The target is a phosphoesterase from Coriobacteriia, possibly one domain of it, and the binder is a nanobody.

Target sequence: MLVGLVSDTHGTLPSGVARVFSRCQRILHAGDVGSLEVLRELESIAPADAVAGNMDGALTGVLDELLRVTLAGANVIVAHRLEEALRAHRASPADVLVVGHTHVPMVERREGVLVVNPGSVSRPRSAAGATVGVLEIAARGAIARIVAV

Starting nanobody: DVQLVESGGGLVHPGGSLRLSCAASGRTSGIEDMGWFRQAPGKDREFVAAIIVVFEKTYYADSVQGRFTISRDNDKNSVYLQMNSLKPEDTAVYYCAASLKYRSQFGESDFSYWGRGTQVTVSS

Here is the predicted structure of the unmutated complex.
């Protein structure tokens, strides 16, 4: 199963995202969505779930601040901030944490769980520039990649 | 809070049609998702269809794709389920469900408000 990972769009979605996500069956947005237009664009590609980020004031009534989803037998926590995702993981363990906020892509293991930050598509804070993630979930486990857009 | 009332259930022969209605009242302006679930005797409640209200985008369980249609009347805060080509395996209590949060997956835990259900029986 291929899952598109995106974060910190701040109201815009580059056209390259649709090409990278063209084979994904699901999309997860780790917050700072910016507007419902971003969600509409993502929904045109695949079913898209999102959490509210710290800059999503108008969307906090519409979006949860944390999501738990089961995808191809893997438990995934989505939260905007890493500490919130780790707190939720300690309470009820997951296989993958998807986070945003820092605008810096990251794939690493912490406290025994895979942590993925896809970076930012609109306001990157790393030399990698605008990025998204792709999560591949198989029977043997999950792996994530960061992809420039 | 949101209250949901289903109607339109009944007895029908295989191949027949029924139209279920769900009227929402209370805090209806905050509803982001609406859907239908069903529960056959001795089985778990299962997803049937949903609509994301703001995008008017619909989703269906594989077992009903092409036979059932979910729709919404914005003015009346109502959702409908048109059920065509009914089969005995469609026999169940049908529940309307609603969420105040945007979701694009449709498990029982993704919905906070539930109706009391309406019986649909498909029998020769």
């Amino acid at each position: 199963m291929l899952v598109g990972l995106v974060s910190d769009t701040h109201g815009t979605l580059p056209s390259g995202v649709a090409r990278v996500f063209s084979r994904c069956q699901r999309i997860l947005h780790a917050g700072d969505v910016g507007s419902l237009e971003v969600l509409r664009e993502l929904e045109s590609i695949a079913p898209a779930d999102a959490v509210a980020g710290n800059m999503d004031g108008a969307l906090t009534g519409v979006l949860d601040e944390l999501l738990r989803v089961t995808l191809a037998g893997a438990n995934v926590i989505v939260a905007h901030r890493l500490e919130e995702a780790l707190r939720a993981h300690r309470a009820s363990p997951a296989d993958v944490l998807v986070v945003g906020h820092t605008h810096v892509p990251m794939v690493e293991r912490r406290e025994g769980v895979l942590v993925v930050n896809p970076g930012s598509v609109s306001r990157p804070r790393s030399a990698a520039g605008a990025t998204v993630g792709v999560l591949e979930i198989a029977a043997r486990g999950a792996i994530a990649r960061i992809v420039a857009v | 809070d949101v209250q949901l009332v289903e109607s339109g259930g009944g007895l029908v022969h295989p191949g027949g049609s029924l139209r279920l209605s769900c009227a929402a009242s209370g805090r209806t302006s905050g509803i982001e998702d609406m859907g239908w679930f069903r529960q056959a005797p001795g089985k778990d409640r299962e997803f049937v269809a949903a609509i994301i209200v703001v995008f008017e985008k619909t989703y269906y369980a594989d077992s009903v794709q092409g036979r059932f249609t979910i729709s919404r009347d914005n003015d009346k805060n109502s959702v409908y389920l048109q059920m065509n080509s009914l089969k005995p395996e469609d026999t169940a209590v049908y529940y309307c469900a609603a969420s105040l949060k945007y979701r694009s997956q449709f498990g029982e835990s993704d919905f906070s408000y539930w109706g009391r259900g309406t019986q649909v029986t498909v029998s020769s």

Everything that follows, structures and outcomes alike, was computed rather than measured: a structure prediction model built each complex, and each effect came from comparing how it scored the interfaces.

In the first trial, counting residues straight along each chain rather than by an antibody scheme, the mutation was S104N. Ser104 sat in the third binding loop, CDR3. Its backbone hydrogen-bonded to Arg26 and Asp49 of the target, while its side chain bonded to target Glu43 and rested against Pro47 and Ala48. For binding to the target, S104N was predicted to be harmful, so the template stayed as it was. Asn104 kept the Glu43 bond and added one to the backbone of Ala48, but the backbone bond to Arg26 was gone, and the binder's Arg103 no longer touched Leu67. Perhaps the larger side chain fitted less comfortably there.

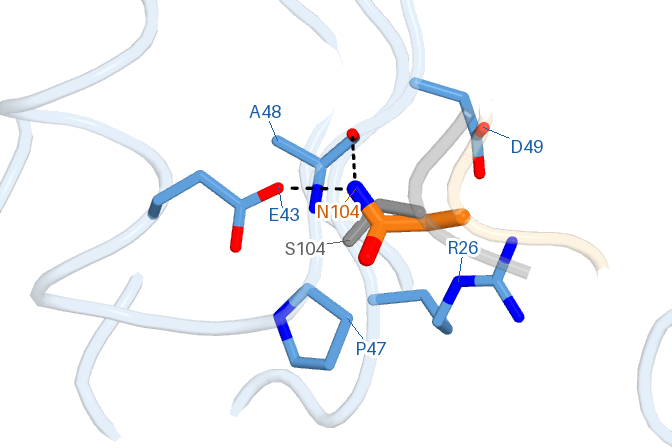
S104N in close-up, with the old side chain gray, the new one orange and target residues Arg26, Glu43, Pro47, Ala48 and Asp49 blue. Here and below, any dashes link polar atoms that lie close in one sampled model; the text follows the consensus of the predictions, so the two can differ.

The second trial was K101S/Y102I, again in CDR3. Lys101 lay against target Asp64 and bonded to the backbone of Thr60. Tyr102 covered Leu39, Glu43 and Leu63, and its side chain hydrogen-bonded to Glu43 and to the backbone of Ala48. Its own backbone paired with that of Val62. Under K101S/Y102I, predicted affinity for the target went down, and by a lot; the template was kept. The model gave no pose worth trusting, so there were no new contacts to read. Isoleucine has no hydroxyl and serine no charge, which may be part of it, but the two changes can't be separated.

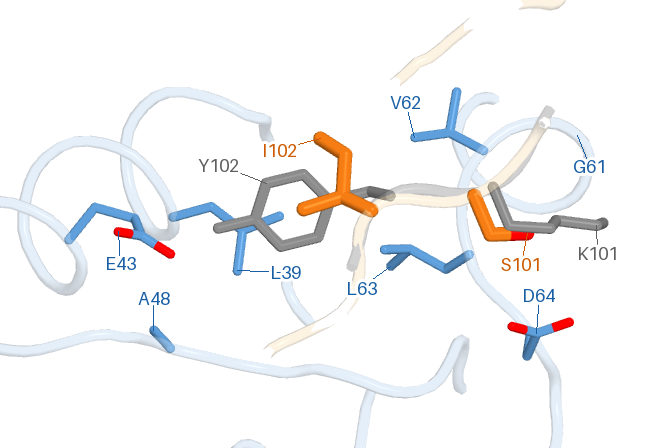
K101S and Y102I laid onto the earlier design's pose, near target residues Leu39, Glu43, Ala48, Gly61, Val62, Leu63 and Asp64.

Next came F55L/S104G. Phe55, in the second loop, CDR2, lay over target Leu39, Arg40 and Glu43; Ser104 had the contacts I described a moment ago. Basically, F55L/S104G pushed predicted binding sharply downward, and the template did not change. Once more the model would not commit to a placement. My inference is that the pair gave up an aromatic ring and a hydroxyl together, and this trial can't say which mattered more.

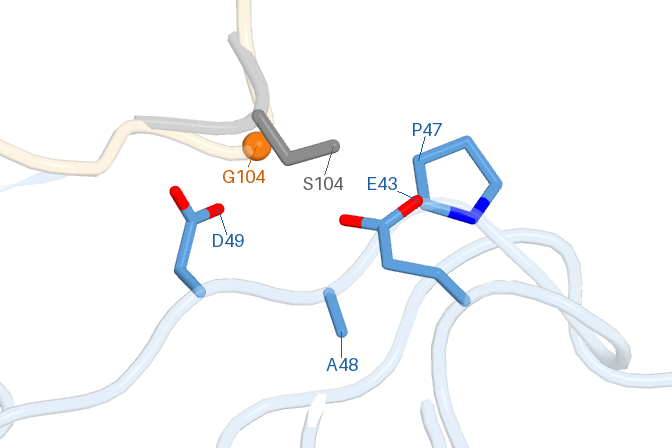
The S104G change, with target residues Glu43, Pro47, Ala48 and Asp49.

The fourth trial was Y59G/Y102F/Q105R. Tyr59, in CDR2, hydrogen-bonded to target Glu43 and leaned on Pro47. Tyr102 was the well-connected residue from the second trial, and Gln105 rested on Val69. From what the model says, Y59G/Y102F/Q105R likely diminished binding, by a wide margin, so the template held. No reliable pose came back. Two tyrosine hydroxyls went at once, both near Glu43, which is a plausible cause, though three mutations together leave the blame open.

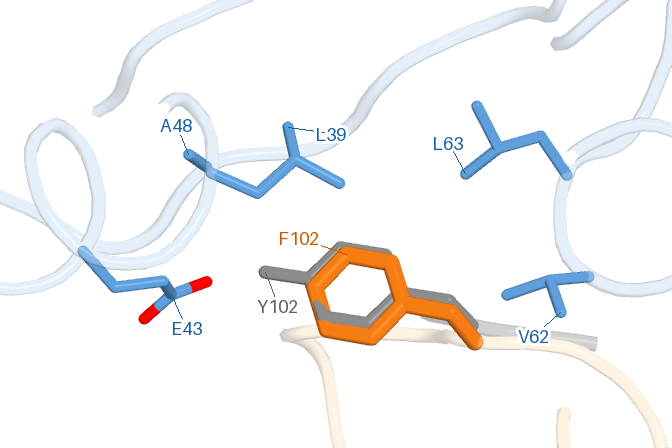
The Y102F change, with target residues Leu39, Glu43, Ala48, Val62 and Leu63.

Then a single mutation, K101D, at the lysine that lay against target Asp64 and bonded to the backbone of Thr60. Here's my read on K101D: probably a large loss in affinity, going by the prediction, and the template stayed put. The model offered no dependable placement. The likely reason is charge, since this put an acid where a lysine had been facing Asp64.

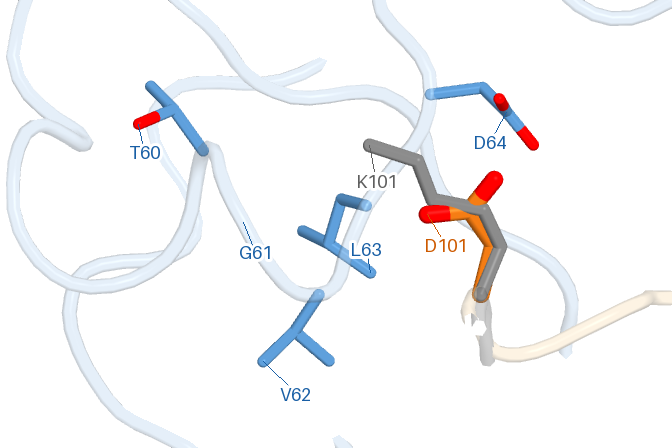
K101D laid onto the earlier design's pose, near target residues Thr60, Gly61, Val62, Leu63 and Asp64.

The sixth trial was D33N, in the first loop, CDR1. Asp33 had no steady contact with the target. The D33N variant was predicted to gain affinity, and it became the new template. Asn33 made no steady contact either, so the contacts don't explain the gain. All one can say is that a negative charge was removed near the binding surface.

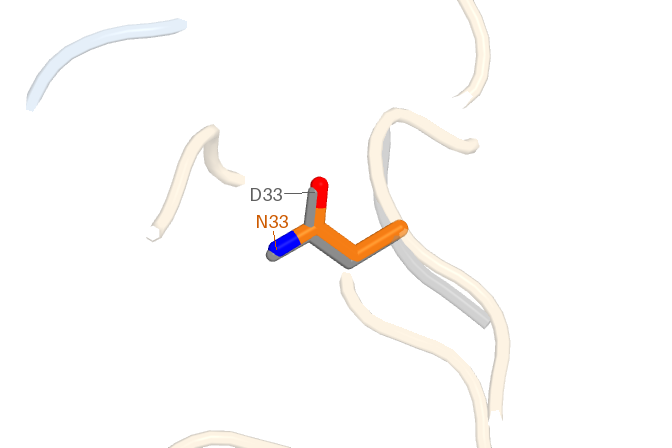
D33N in close-up, where no target residue is near enough to be drawn.

On that template the next trial was V54Y/K57R, both in CDR2. Val54 only grazed target Leu36 and Arg40. Lys57 lay along Glu43, paired with its charge and bonded to its backbone. For binding to the target, V54Y/K57R was predicted to be very harmful, and the template was retained. Yet Tyr54 settled on Leu36, Arg57 kept both the charge pair and the backbone bond, and Lys101 even gained a salt bridge to Asp64. The listed contacts don't account for the drop; strain from the bulkier side chains is only a guess.

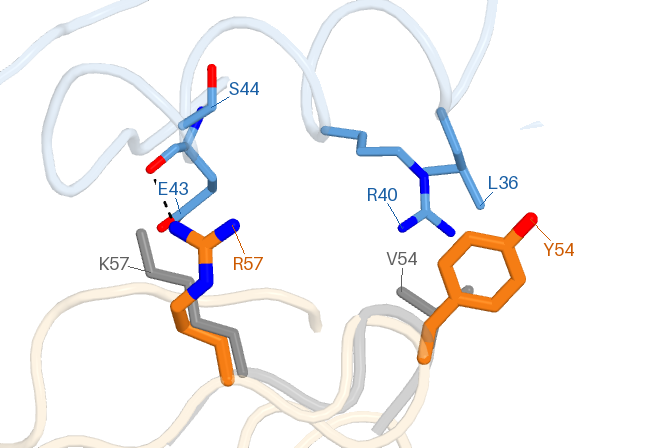
V54Y and K57R in close-up, with target residues Leu36, Arg40, Glu43 and Ser44.

Trial eight was K57Y/L100V/R103K. Lys57 held Glu43 as before, Leu100 came only lightly near target Gly61 and Val62, and Arg103 formed a salt bridge with Asp64 while touching Leu67. Under K57Y/L100V/R103K, predicted affinity for the target went down, though not as steeply as in the last trial, and the template remained. Tyr57 now touched Glu43 and Ser44 and bonded to the backbone of Arg40. Lys103 kept the Asp64 salt bridge but lost Leu67, and Val100 changed little. A neutral tyrosine can't pair with Glu43's charge, which may have cost something, but no single mutation can be blamed.

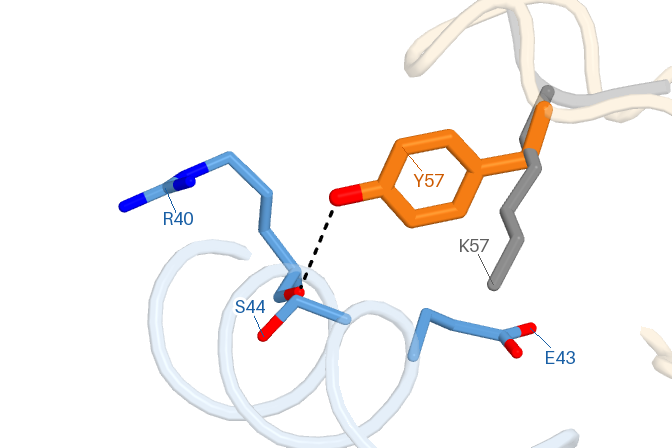
The K57Y change, with target residues Arg40, Glu43 and Ser44.

Next, I52P/S104N. Ile52, in CDR2, made slight contact with target Glu43, and Ser104 still had its bonds to Arg26, Glu43 and Asp49. Basically, I52P/S104N pushed predicted binding far downward, so the template was unchanged. No trustworthy pose emerged. S104N alone had earlier given a milder predicted loss, on the starting design, so I52P may have added to the damage, perhaps because proline is so rigid.

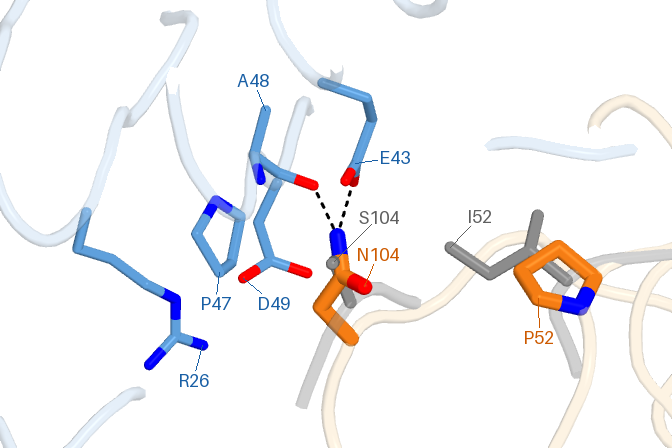
I52P and S104N in close-up, with target residues Arg26, Glu43, Pro47, Ala48 and Asp49.

The tenth trial tested R103S alone, at the arginine paired with target Asp64 and touching Leu67. From what the model says, R103S likely diminished binding, and the template stayed. Ser103 hydrogen-bonded to Asp49 instead, and Lys101 picked up a salt bridge to Asp64. That seems not to have made up for it; a neutral serine can't supply the charge the arginine brought.

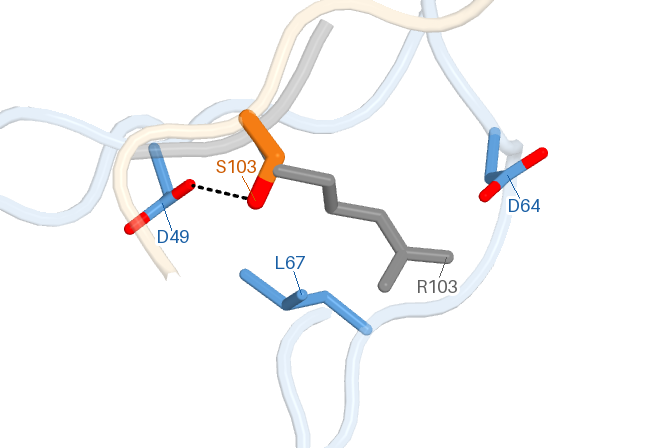
R103S in close-up, with target residues Asp49, Asp64 and Leu67.

Trial eleven was Q105R/S109E/S112A, all in CDR3. Gln105 rested on target Val69, while Ser109 and Ser112 had no steady contact with the target. Here's my read on Q105R/S109E/S112A: probably a gain in affinity, as predicted, and all three mutations went into the new template. Arg105 formed salt bridges with Asp49 and Asp64. Lys101 shifted to bond with the backbones of Gly61 and Leu63, while Lys57 lost its salt bridge to Glu43 but kept its backbone bond. Positive arginine between two acids is the natural explanation, although the other two mutations, still touching nothing, weren't tested apart.

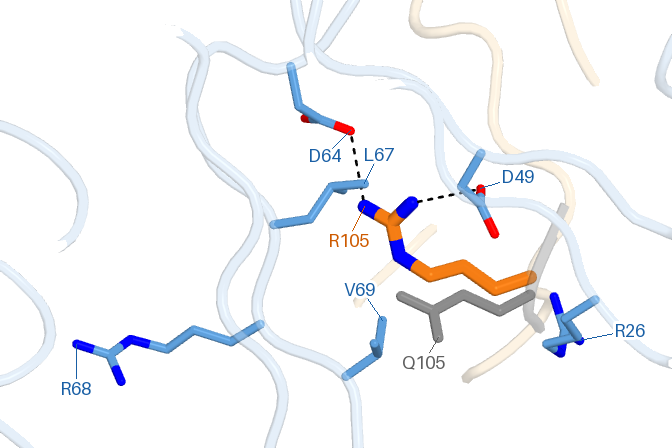
The Q105R change, with target residues Arg26, Asp49, Asp64, Leu67, Arg68 and Val69.

Then S104G came back, this time by itself. Ser104 was still bonding to Glu43 through its side chain and to Arg26 and Asp49 through its backbone. The S104G variant was predicted to lose a great deal of affinity, and the template was kept. Gly104 held on to both backbone bonds and added another to the backbone of Ala48. What disappeared was the side chain's share, the Glu43 bond and the contact with Pro47 and Ala48, and that is the likely reason.

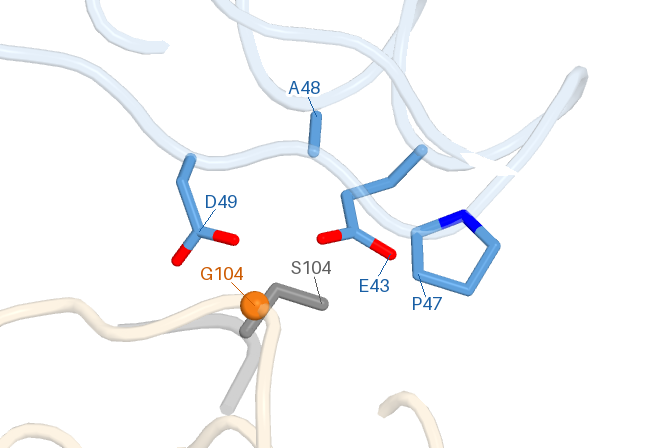
S104G in close-up, with target residues Glu43, Pro47, Ala48 and Asp49.

Trial thirteen was E56G/R105F. Glu56, in CDR2, touched nothing steadily; Arg105 was the residue paired with target Asp49 and Asp64. For binding to the target, E56G/R105F was predicted to be strongly harmful, so the template did not move. Phe105 actually spread over Arg26, Leu28, Asp49, Val69 and Leu71, and Lys57 regained its salt bridge to Glu43. But a phenyl ring can't answer two acids with charge, which may be why the extra contact didn't pay. E56G could also have contributed.

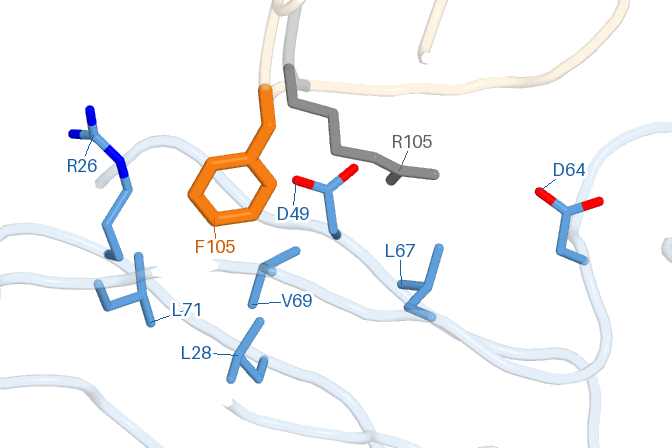
The R105F change, with target residues Arg26, Leu28, Asp49, Asp64, Leu67, Val69 and Leu71.

Next, K57D alone. In this template Lys57 bonded to the backbone of target Glu43. Under K57D, predicted affinity for the target went down steeply, and the template stayed. Asp57 now sat close to Glu43, acid against acid, and the binder's Tyr59 lost its contact with Pro47. Charge repulsion is the likely cause.

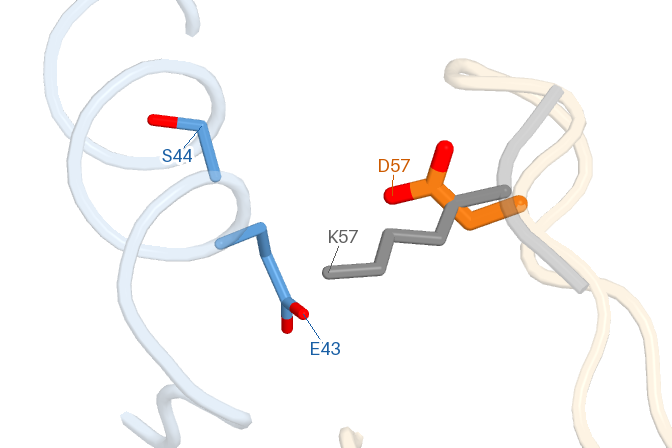
K57D in close-up, with target residues Glu43 and Ser44.

The fifteenth trial was R103W, at the arginine still paired with target Asp64. Basically, R103W pushed predicted binding well downward, leaving the template alone. The model found no convincing pose. Tryptophan is large and uncharged, so it probably lost the salt bridge and may also have crowded the site.

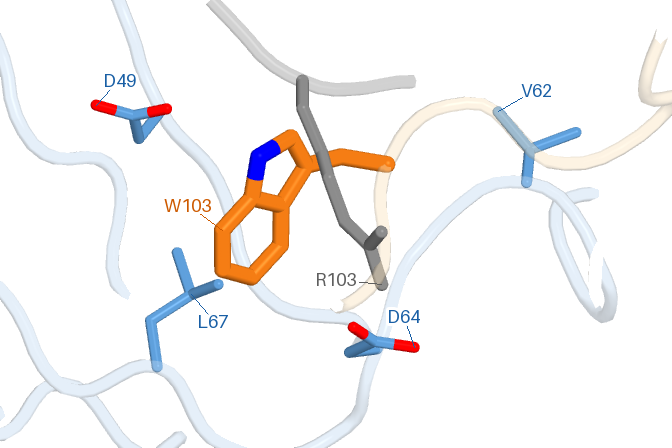
R103W in close-up, with target residues Asp49, Val62, Asp64 and Leu67.

Then Y102F/S104D. Tyr102 and Ser104 both hydrogen-bonded to target Glu43 and both lay against other target residues nearby. From what the model says, Y102F/S104D likely diminished binding, and heavily; the template held. There was again no pose to rely on. One hydroxyl was lost and an acid was placed near Glu43 and Asp49, either of which could hurt, and the trial can't split them.

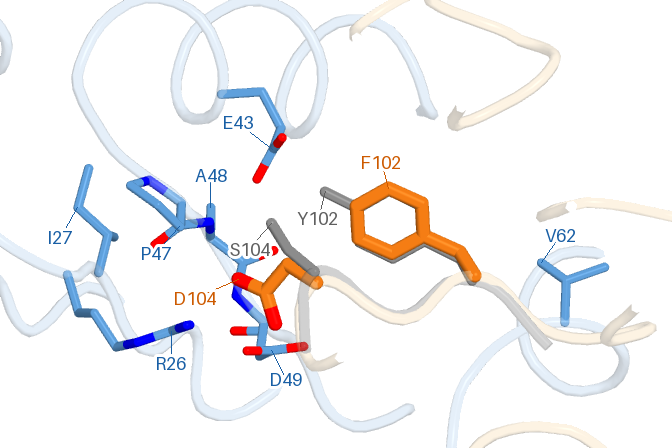
Y102F and S104D laid onto the earlier design's pose, near target residues Arg26, Ile27, Glu43, Pro47, Ala48, Asp49 and Val62.

Trial seventeen was E32M/V54P. Glu32, in CDR1, lay against target Val62, and Val54 still only grazed Leu36 and Arg40. Here's my read on E32M/V54P: probably a gain in affinity, by prediction, and both mutations were carried into the template. Met32 reached Leu36 as well as Val62, and the backbone of Pro54 bonded to Arg40. Ile52 also came to rest on Glu43. A nonpolar methionine suits two nonpolar neighbors better than an acid would, though the two mutations share the credit.

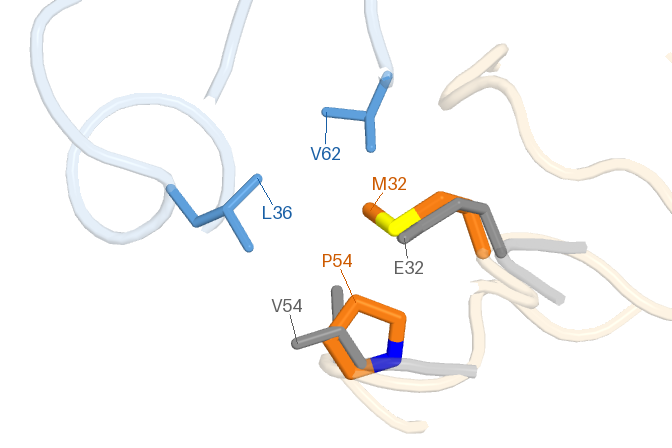
E32M and V54P in close-up, with target residues Leu36 and Val62.

The last trial was F55G/R105Q. Phe55 now covered target Leu36, Leu39, Arg40 and Glu43, and Arg105 lay on Asp49 and Val69 with a salt bridge to Asp49. The F55G/R105Q variant was predicted to lose affinity, by a large margin, and the template stood. Gly55 was left just brushing Arg40, and Gln105 kept only Val69. Lys101 gained a salt bridge to Asp64, but that didn't offset losing a ring and a charge together, the probable reason.

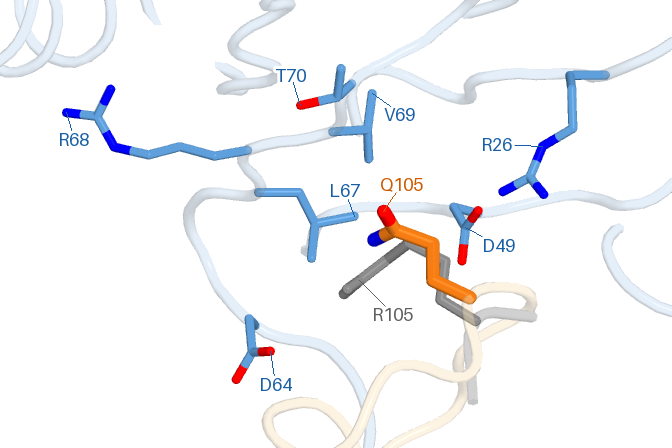
The R105Q change, with target residues Arg26, Asp49, Asp64, Leu67, Arg68, Val69 and Thr70.

So the best design was the template from trial seventeen, carrying E32M, D33N, V54P, Q105R, S109E and S112A. It was predicted to bind far better than the start.

Final nanobody: DVQLVESGGGLVHPGGSLRLSCAASGRTSGIMNMGWFRQAPGKDREFVAAIIVPFEKTYYADSVQGRFTISRDNDKNSVYLQMNSLKPEDTAVYYCAASLKYRSRFGEEDFAYWGRGTQVTVSS

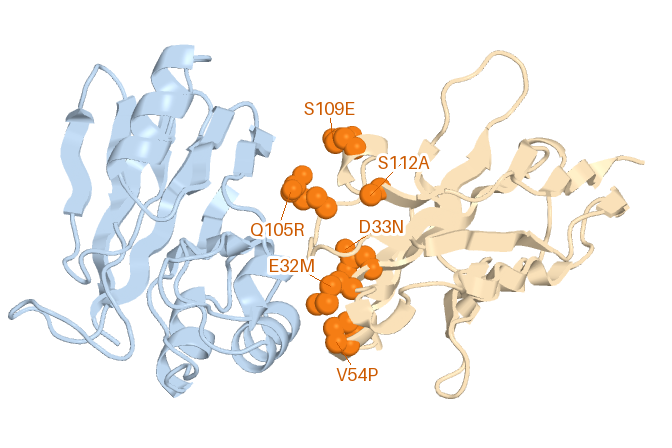
The whole final complex, target pale blue and binder pale orange, with the side chains that differ from the start as orange spheres.

What does this target want from a binder? The predictions favor positive charge facing its acids, Glu43, Asp49 and Asp64. That means lysine at 57 and 101 and arginine at 103, where aspartate at 57 or 101, and serine or tryptophan at 103, each lost ground alone. Arginine at 105 looks good too, but it was always tested in company. Position 104 wants a small side chain with a hydroxyl: glycine was too little, asparagine apparently too much. Keep the aromatic residues, Phe55, Tyr59 and Tyr102, over the patch around Leu39, Glu43 and Pro47; every replacement there came with a large predicted loss, though never on its own. A nonpolar residue at 32, near Leu36 and Val62, is favored alongside proline at 54. Asparagine at 33 helped alone, for reasons the contacts don't show. Above all, avoid putting new acids next to the target's own, and don't assume that more contact means a better predicted binder.